Side-chain swaps in a minibinder against a Gemella IreB family protein

The binder covers a mostly helical surface on its target, an IreB family regulatory phosphoprotein from Gemella. Leucine, isoleucine, methionine and aromatic side chains form a hydrophobic strip there, bordered by a lysine and several acidic residues. All structures and binding effects described here are computed, and none is measured.

Target sequence: MTNFDETRLFDSNFYDKNDIHNILKNVVETIKQRGYDPINQLMGYIKTADPVYIPRDNHAREQIRLIEMDDILEYLLYFFIQES

Starting binder: SNSSISASAVRRAVAFIQDFLQFLISKAEKNGVSVYEDDEDDSDDDKEIKRLVKQIQQLVDQLEADPAGKDAKEKLYRAVEFLKKLFRIVRAQ

Modelled complex:
Amino acid sequence: MTNFDETRLFDSNFYDKNDIHNILKNVVETIKQRGYDPINQLMGYIKTADPVYIPRDNHAREQIRLIEMDDILEYLLYFFIQES
Amino acid sequence: SNSSISASAVRRAVAFIQDFLQFLISKAEKNGVSVYEDDEDDSDDDKEIKRLVKQIQQLVDQLEADPAGKDAKEKLYRAVEFLKKLFRIVRAQ
């Protein structure tokens, strides 16, 4: 796959955004499984860069390292904007 | 699809934006930026920090004044975009 935007048949932006959402869904579910509030834990993580906020289960801690902090911030804001 | 956003969702999002903006302002001030004062010796990044803070605060004020407004969702997305840019600059310092 190429990210040179050669054609519209290669949806690299969708692919990258879909990967971010899949990772953050896994991280959120993992935090919930531990009984913690996902908003509080993700806020702590982006404010401190400390991985202690993210459980190791389900590869969540490893996965969240792949996501830029400002993309996590954007994900959290979409969470607030959605009514559910 | 693009559904309308309720005033309560706007207020929750604004509260989150304000909290994170204050965190970023505090972090920039720890790095030596006087966020509310112009300085001739400011770097390009420091100038951009000050501009973004003003833009976000203006959007927050407008959203607080009219959370049920037709353009509230657009203003929220603009505030998110500015907040992301601010976060990137402040983290890089």
């Amino acid at each position: 796959m190429t990210n040179f935007d050669e054609t519209r048949l290669f949806d690299s932006n969708f692919y990258d955004k879909n990967d971010i959402h899949n990772i953050l869904k896994n991280v959120v579910e993992t935090i919930k499984q531990r009984g913690y509030d996902p908003i509080n834990q993700l806020m702590g993580y982006i404010k401190t860069a400390d991985p202690v906020y993210i459980p190791r289960d389900n590869h969540a801690r490893e996965q969240i390292r792949l996501i830029e902090m400002d993309d996590i911030l954007e994900y959290l804001l979409y969470f607030f904007i959605q009514e559910s | 699809s693009n559904s309308s956003i309720s005033a309560s969702a706007v207020r929750r999002a604004v509260a989150f934006i304000q909290d994170f903006l204050q965190f970023l302002i505090s972090k920039a001030e720890k790095n030596g930026v006087s966020v509310y004062e112009d300085d001739e010796d400011d770097s390009d990044d420091d100038k951009e920090i000050k501009r973004l803070v003003k833009q976000i605060q203006q959007l927050v004020d407008q959203l607080e004044a009219d959370p049920a407004g037709k353009d509230a969702k657009e203003k929220l997305y603009r505030a998110v975009e500015f907040l992301k840019k601010l976060f990137r600059i402040v983290r890089a310092q």

The 93-residue binder meets this surface with helix 1, helix 3 and its N-terminal loop. Every swap is made in the binder, and each variant is compared with the template, meaning the best design so far.

1. The likely effect of Ser4→Arg is that predicted binding gets neither stronger nor weaker. Neither side chain makes steady contact with the target from this loop position, and the starting design remains the template.

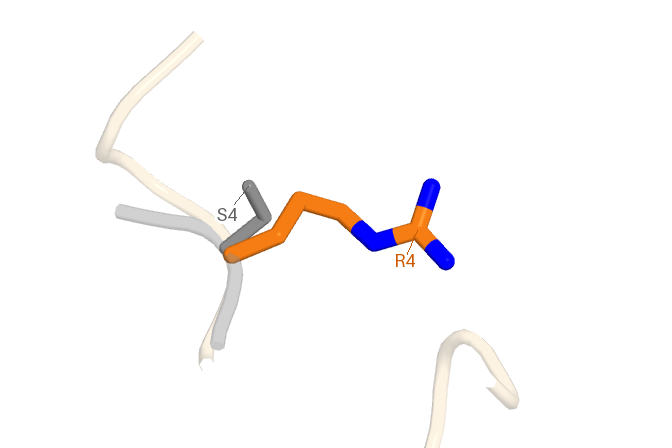
Ser4→Arg, with the old side chain gray and the new one orange; target residues, blue in close-ups, are too distant to appear here. Each close-up shows one of several predicted models, with close polar atoms joined by dashes; only those that persist from model to model count as bonds in the text.

2. Carrying Phe20→Trp and Leu83→Ile, the binder is predicted to attach much less firmly. In helix 1, tryptophan meets the same target residues as phenylalanine: Met43, Ile46, Lys47 and Leu73. In helix 3, isoleucine still touches target Leu73. The contacts don't explain the loss, and either swap could be responsible.

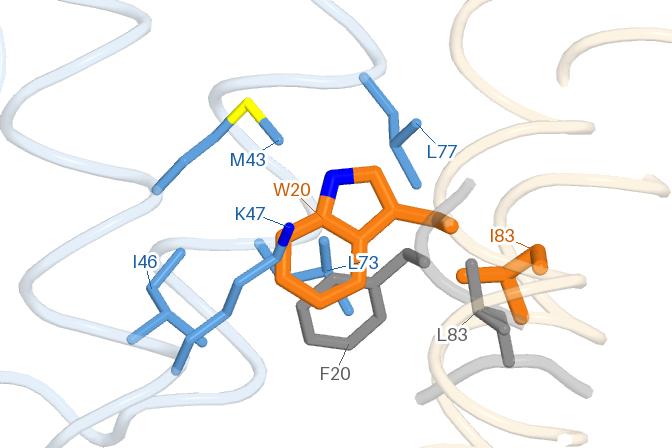
Phe20→Trp and Leu83→Ile beside target Met43, Ile46, Lys47, Leu73 and Leu77.

3. Ile5→Gly with Phe87→Ile is expected to weaken binding greatly. In the template, the binder's loop residue Ile5 rests on target Ile81, while Phe87 in helix 3 lies against target Ile46, Met69, Asp70 and Leu73. The variant cannot be placed reliably on the target. Both swaps remove hydrophobic surface, which is a plausible cause.

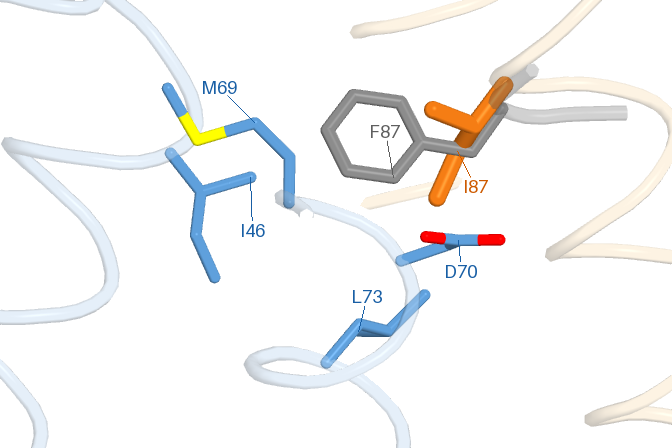
Phe87→Ile with target Ile46, Met69, Asp70 and Leu73.

4. Variant Leu83→Phe, modelled against the target, shows a large loss in affinity. The ring keeps leucine's contact with target Leu73, and binder Ala9 picks up target Ser84. Nothing in these contacts accounts for the drop, though the ring may fit poorly in a space suited to leucine.

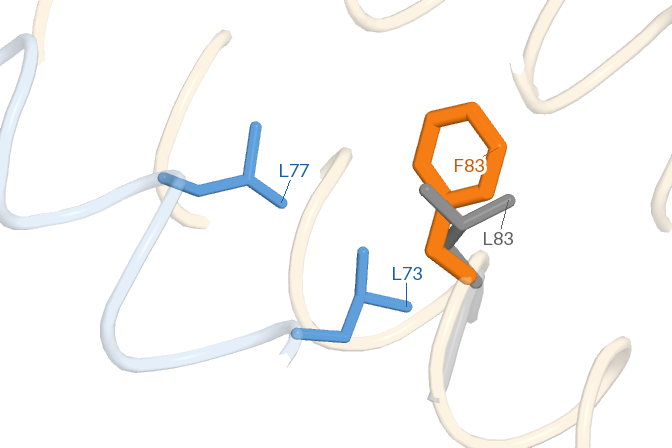
Leu83→Phe near target Leu73 and Leu77.

5. The predicted effect of Phe87→Leu is weaker binding. Leucine keeps target Met69 and Asp70 but no longer reaches Ile46 or Leu73, so it appears too short for this site. Elsewhere, binder Tyr77 replaces Phe16 against target Leu77, binder Ala9 gains target Ser84, and binder Lys84 loses its salt bridge to target Asp71.

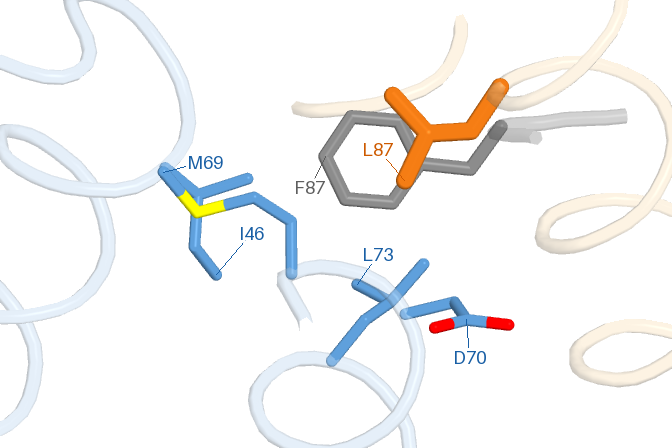
Phe87→Leu among target Ile46, Met69, Asp70 and Leu73.

6. With Lys84→Tyr, the binder is expected to hold on far less firmly. The lysine in helix 3 lies along target Asp70 and Glu74 and forms salt bridges with Asp71 and Glu74. No dependable bound structure emerges with tyrosine, probably because a neutral ring cannot replace a positive charge beside this acidic patch.

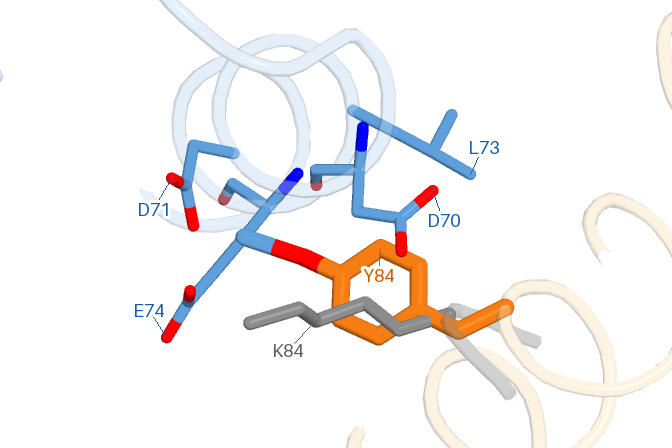
Lys84→Tyr with target Asp70, Asp71, Leu73 and Glu74.

7. Phe16→Ile with Arg88→Tyr is expected to weaken binding sharply. Binder Phe16 in helix 1 spans target Met43, Leu73, Leu76, Leu77 and Phe80, whereas isoleucine gives up Leu73 and Leu76 and gains Ile39. In helix 3, tyrosine loses arginine's packing and salt bridge with target Asp70, and binder Arg91 leaves target Met69. The hydrophobic and electrostatic costs cannot be separated here.

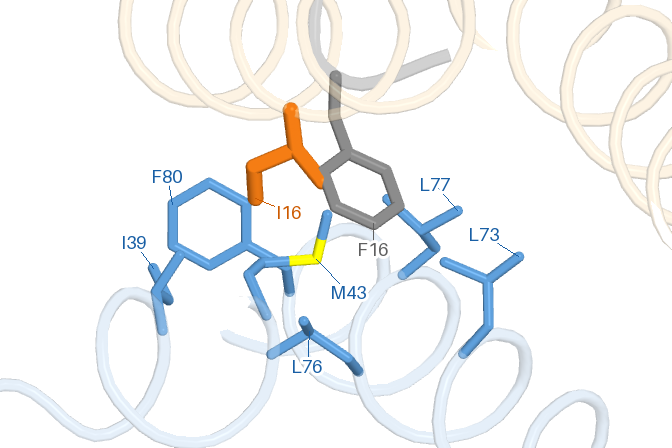
Phe16→Ile amid target Ile39, Met43, Leu73, Leu76, Leu77 and Phe80.

8. Variant Phe20→Leu comes out with a loss in computed affinity. Leucine retains target Met43 and Leu73 but drops Ile46 and Lys47, suggesting that the ring's reach matters. Other contacts shift too: binder Asp19 gains target Met43, for example, while binder Phe16 loses target Leu77 and binder Lys84 loses its bridge to target Asp71.

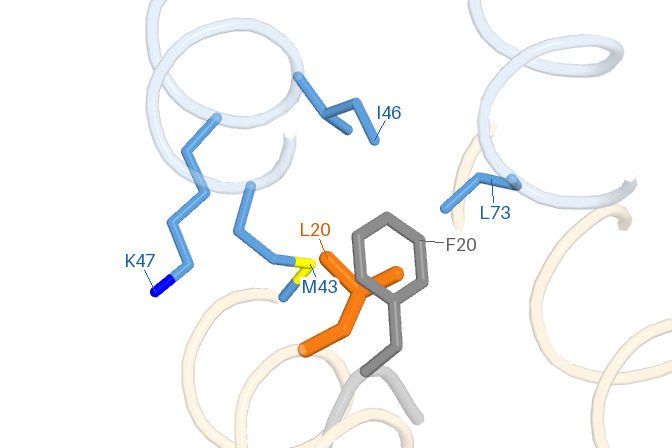
Phe20→Leu beside target Met43, Ile46, Lys47 and Leu73.

9. The likely effect of Asp19→Met is that modelled binding stays about the same. This helix 1 position trades a salt bridge with target Lys47 for packing against target Met43. The two may be of similar value, and the swap is not carried forward.

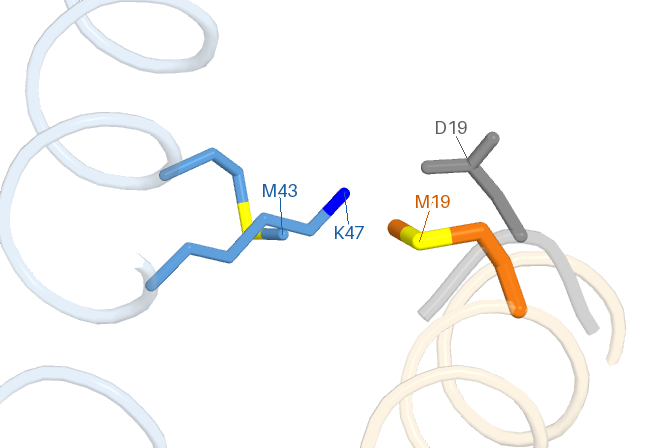
Asp19→Met near target Met43 and Lys47.

10. Carrying Ile5→Val and Ser6→His, the binder is predicted to attach less firmly. Its loop loses both the packing of Ile5 on target Ile81 and the hydrogen bond from Ser6 to target Glu83. Neither replacement finds a steady partner, so the original loop seems to contribute.

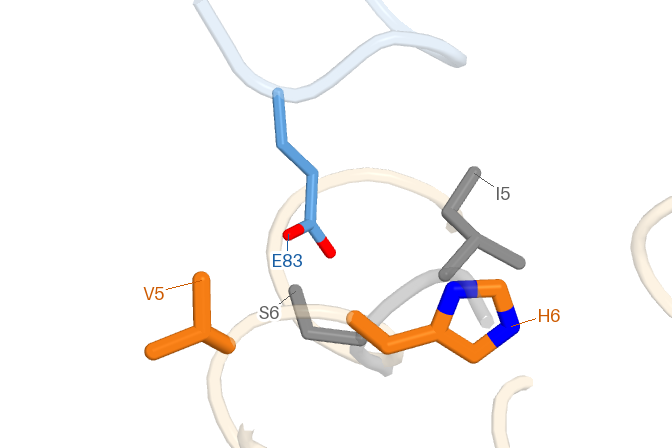
Ile5→Val and Ser6→His near target Glu83, with the old binder laid onto the new pose.

11. Ala13→Arg with Phe23→Tyr is expected to weaken binding greatly. Both sit in helix 1. Where alanine only grazes target Phe80, arginine touches target Gln82 and hydrogen bonds to the backbone of target Leu77. Tyrosine keeps the contact with target Lys47 and adds a hydrogen bond to its backbone. Despite some new packing elsewhere, binder Ile5 and Tyr77 lose target Ile81, and binder Phe16 loses target Phe80. The new hydrogen bonds may come at the price of hydrophobic fit.

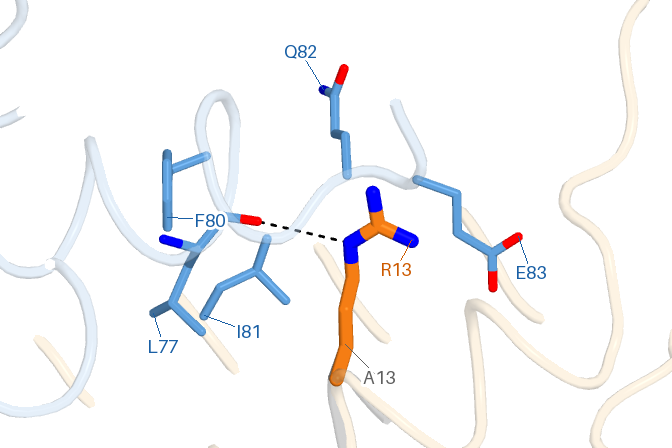
Ala13→Arg with target Leu77, Phe80, Ile81, Gln82 and Glu83.

12. Variant Ala9→Gly plus Ala13→Met, modelled against the target, loses affinity. Position 9 in helix 1 stays marginal, brushing target Ser84 instead of Phe80 and Glu83. Methionine settles against target Leu77, Phe80 and Ile81, and binder Glu81 gains a hydrogen bond to target Tyr78, but binder Phe16 loses target Leu73. The added bulk may displace the helix, or glycine may loosen it.

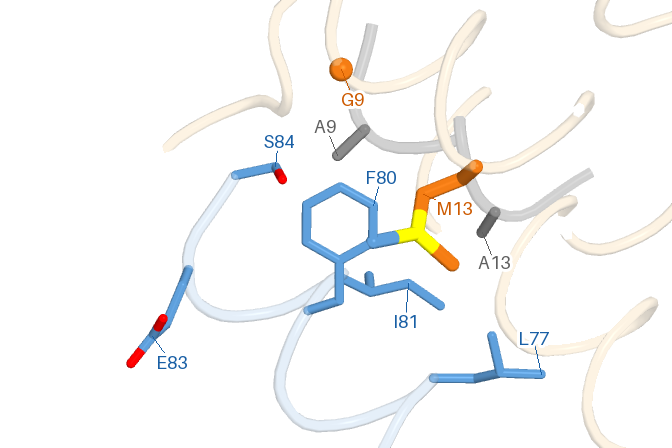
Ala13→Met and Ala9→Gly beside target Leu77, Phe80, Ile81, Glu83 and Ser84.

13. The predicted effect of Ala13→Gly is stronger binding. Glycine itself only skims target Leu77, Phe80 and Ile81. However, binder Ala9 now packs against target Ile81, and binder Arg12 hydrogen bonds to the backbone of target Phe80. Removing the methyl group probably lets helix 1 sit closer, consistent with the losses in both variants that enlarge this position. This variant becomes the template.

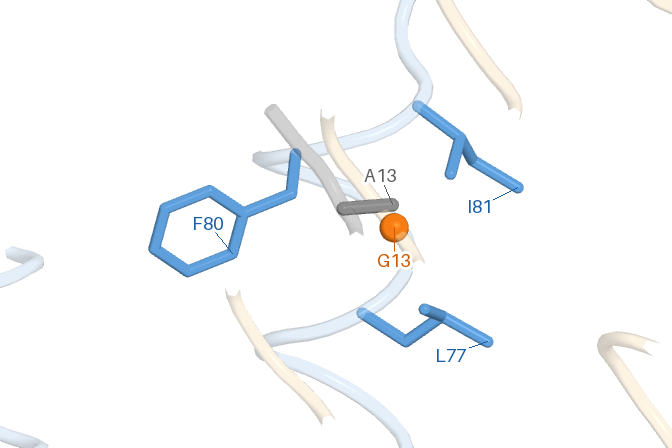
Ala13→Gly facing target Leu77, Phe80 and Ile81.

14. With Tyr77→Ile, the binder is expected to attach less firmly. In the new template, this helix 3 tyrosine lies on target Leu77 and Ile81. Isoleucine makes no lasting contact, and binder Lys84 also stops packing against target Glu74. Losing these contacts with nothing in return may explain the result.

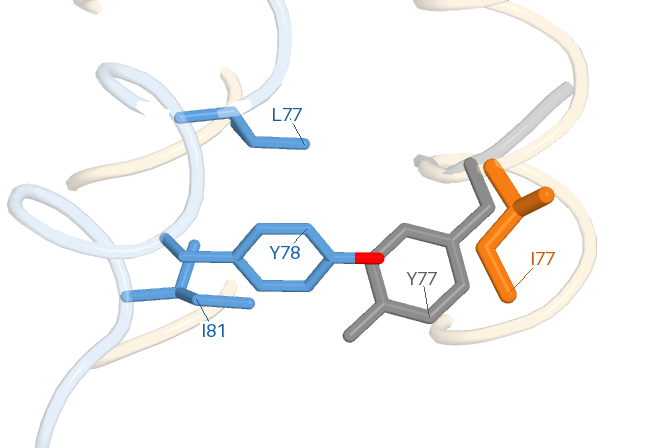
Tyr77→Ile near target Leu77, Tyr78 and Ile81.

15. Phe87→Tyr is expected to weaken binding severely. The ring keeps target Ile46, Met69 and Asp70 and adds a hydrogen bond to the Ile46 backbone, but loses target Leu73. Burying a hydroxyl means stripping away its water, and accommodating it may also pull the ring out of position.

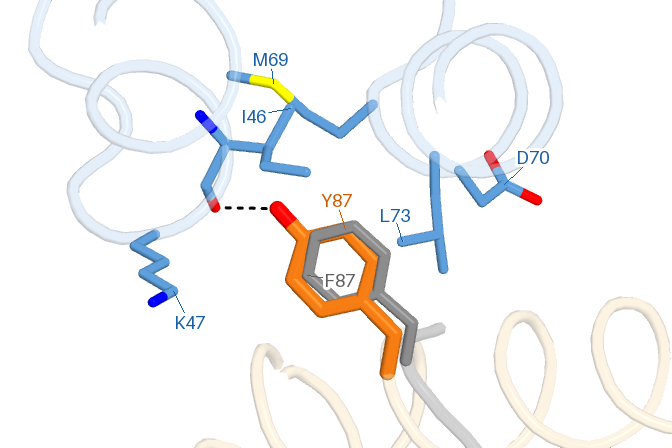
Phe87→Tyr among target Ile46, Lys47, Met69, Asp70 and Leu73.

16. Variant Leu76→Phe shows a loss in predicted affinity. In helix 3, leucine's glancing contact with target Ile81 becomes full packing, and binder Ile17 gains target Leu77. Binder Arg12, however, loses its hydrogen bond to the backbone of target Phe80. The larger ring may interfere with the close approach of helix 1.

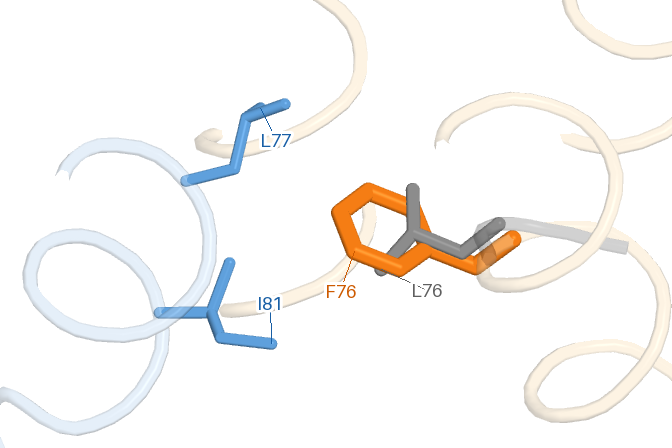
Leu76→Phe beside target Leu77 and Ile81.

17. The likely effect of Tyr77→Leu with Val80→Leu is that computed binding gets stronger. Binder Leu77 only brushes target Leu77 and Tyr78, giving up tyrosine's packing. One turn along helix 3, binder Leu80 keeps valine's contacts with target Glu74 and Leu77 and extends to Leu73. Binder Ile17 gains target Leu77, while binder Phe87 loses target Asp70 and Leu73, and binder Lys84 loses its bridge to target Asp71. The longer reach at position 80 is a plausible explanation, but neither swap is tested alone. Both enter the template.

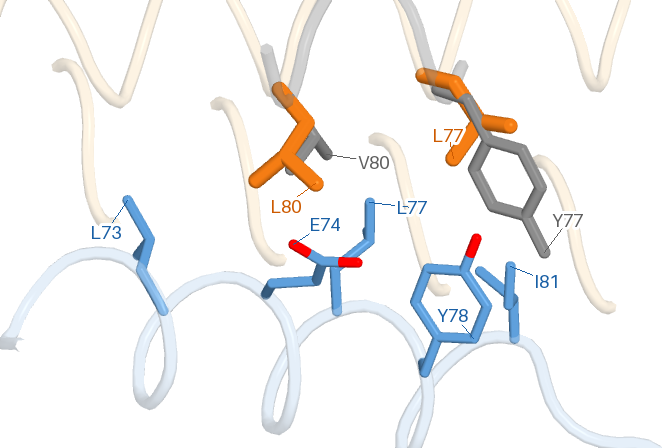
Val80→Leu and Tyr77→Leu with target Leu73, Glu74, Leu77, Tyr78 and Ile81.

18. Carrying Lys84→Met, the binder is predicted to attach far less firmly. The template's lysine still lies along target Asp70 and Glu74, with a salt bridge to Glu74, whereas the variant has no trustworthy placement. Methionine is similarly long and flexible but uncharged, which strengthens the inference that charge matters here.

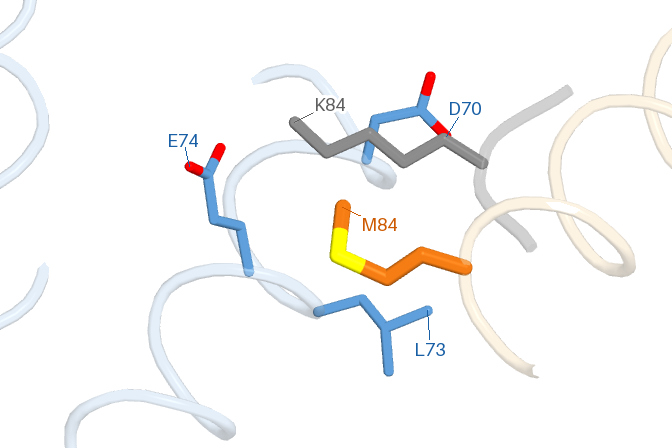
Lys84→Met near target Asp70, Leu73 and Glu74.

19. Phe23→Ala with Arg88→Tyr is expected to weaken binding greatly. The swaps remove the ring that rests on target Lys47 and the salt bridge to target Asp70, and the bound arrangement becomes uncertain. Both variants containing Arg88→Tyr fare badly, but each includes another swap that could be to blame.

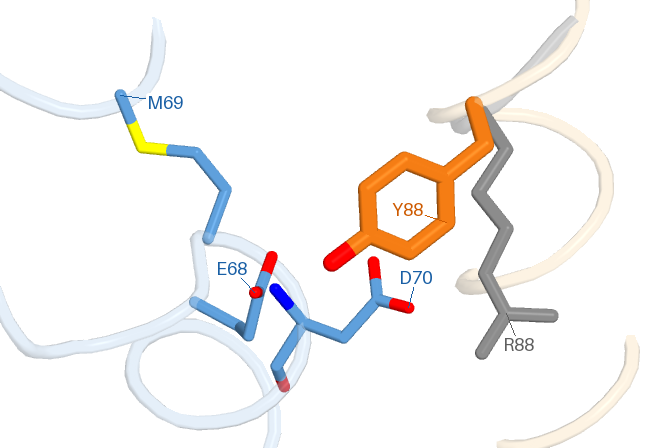
Arg88→Tyr near target Glu68, Met69 and Asp70, with the variant laid onto the earlier design's pose.

The best design overall is variant 17, which carries Ala13→Gly, Tyr77→Leu and Val80→Leu. It is predicted to bind far better than the starting design, and its interface is modelled with confidence.

Final binder: SNSSISASAVRRGVAFIQDFLQFLISKAEKNGVSVYEDDEDDSDDDKEIKRLVKQIQQLVDQLEADPAGKDAKEKLLRALEFLKKLFRIVRAQ

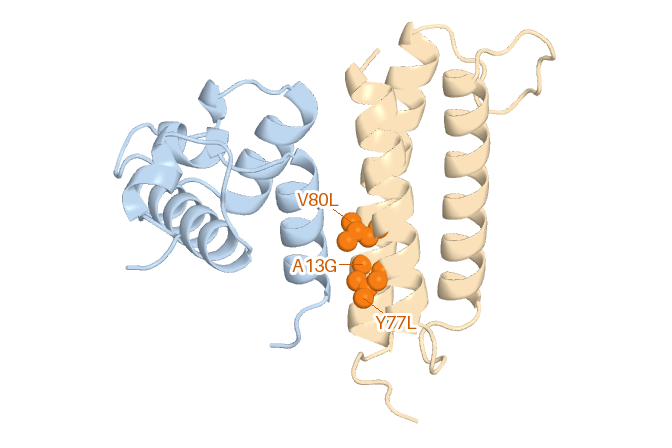
The final complex, with the target pale blue, the binder pale orange and the side chains that differ from the start as orange spheres.

For this target, the predictions favor a closely fitted hydrophobic face, with binder Phe16, Phe20, Leu80, Leu83 and Phe87 covering the strip around target Met43, Ile46, Leu73 and Leu77. Phenylalanine is preferred to leucine at binder position 20, and to both leucine and tyrosine at 87. The case for binder Phe16 rests on its broad contacts and a paired swap. Binder position 13 does best as glycine, and leucines at 77 and 80 are favored as a pair.

Around that face, the predictions favor a positive charge at binder position 84, opposite target Glu74, and probably at 88, opposite target Asp70. They also favor keeping the binder's Ile5 and Ser6 loop, while positions 4 and 19 tolerate the swaps tried. They argue against aromatic rings at binder positions 76 and 83, bulk at 13, and neutral residues at 84. Extra contacts or hydrogen bonds are a poor guide on their own, since several variants gain them and still lose predicted affinity.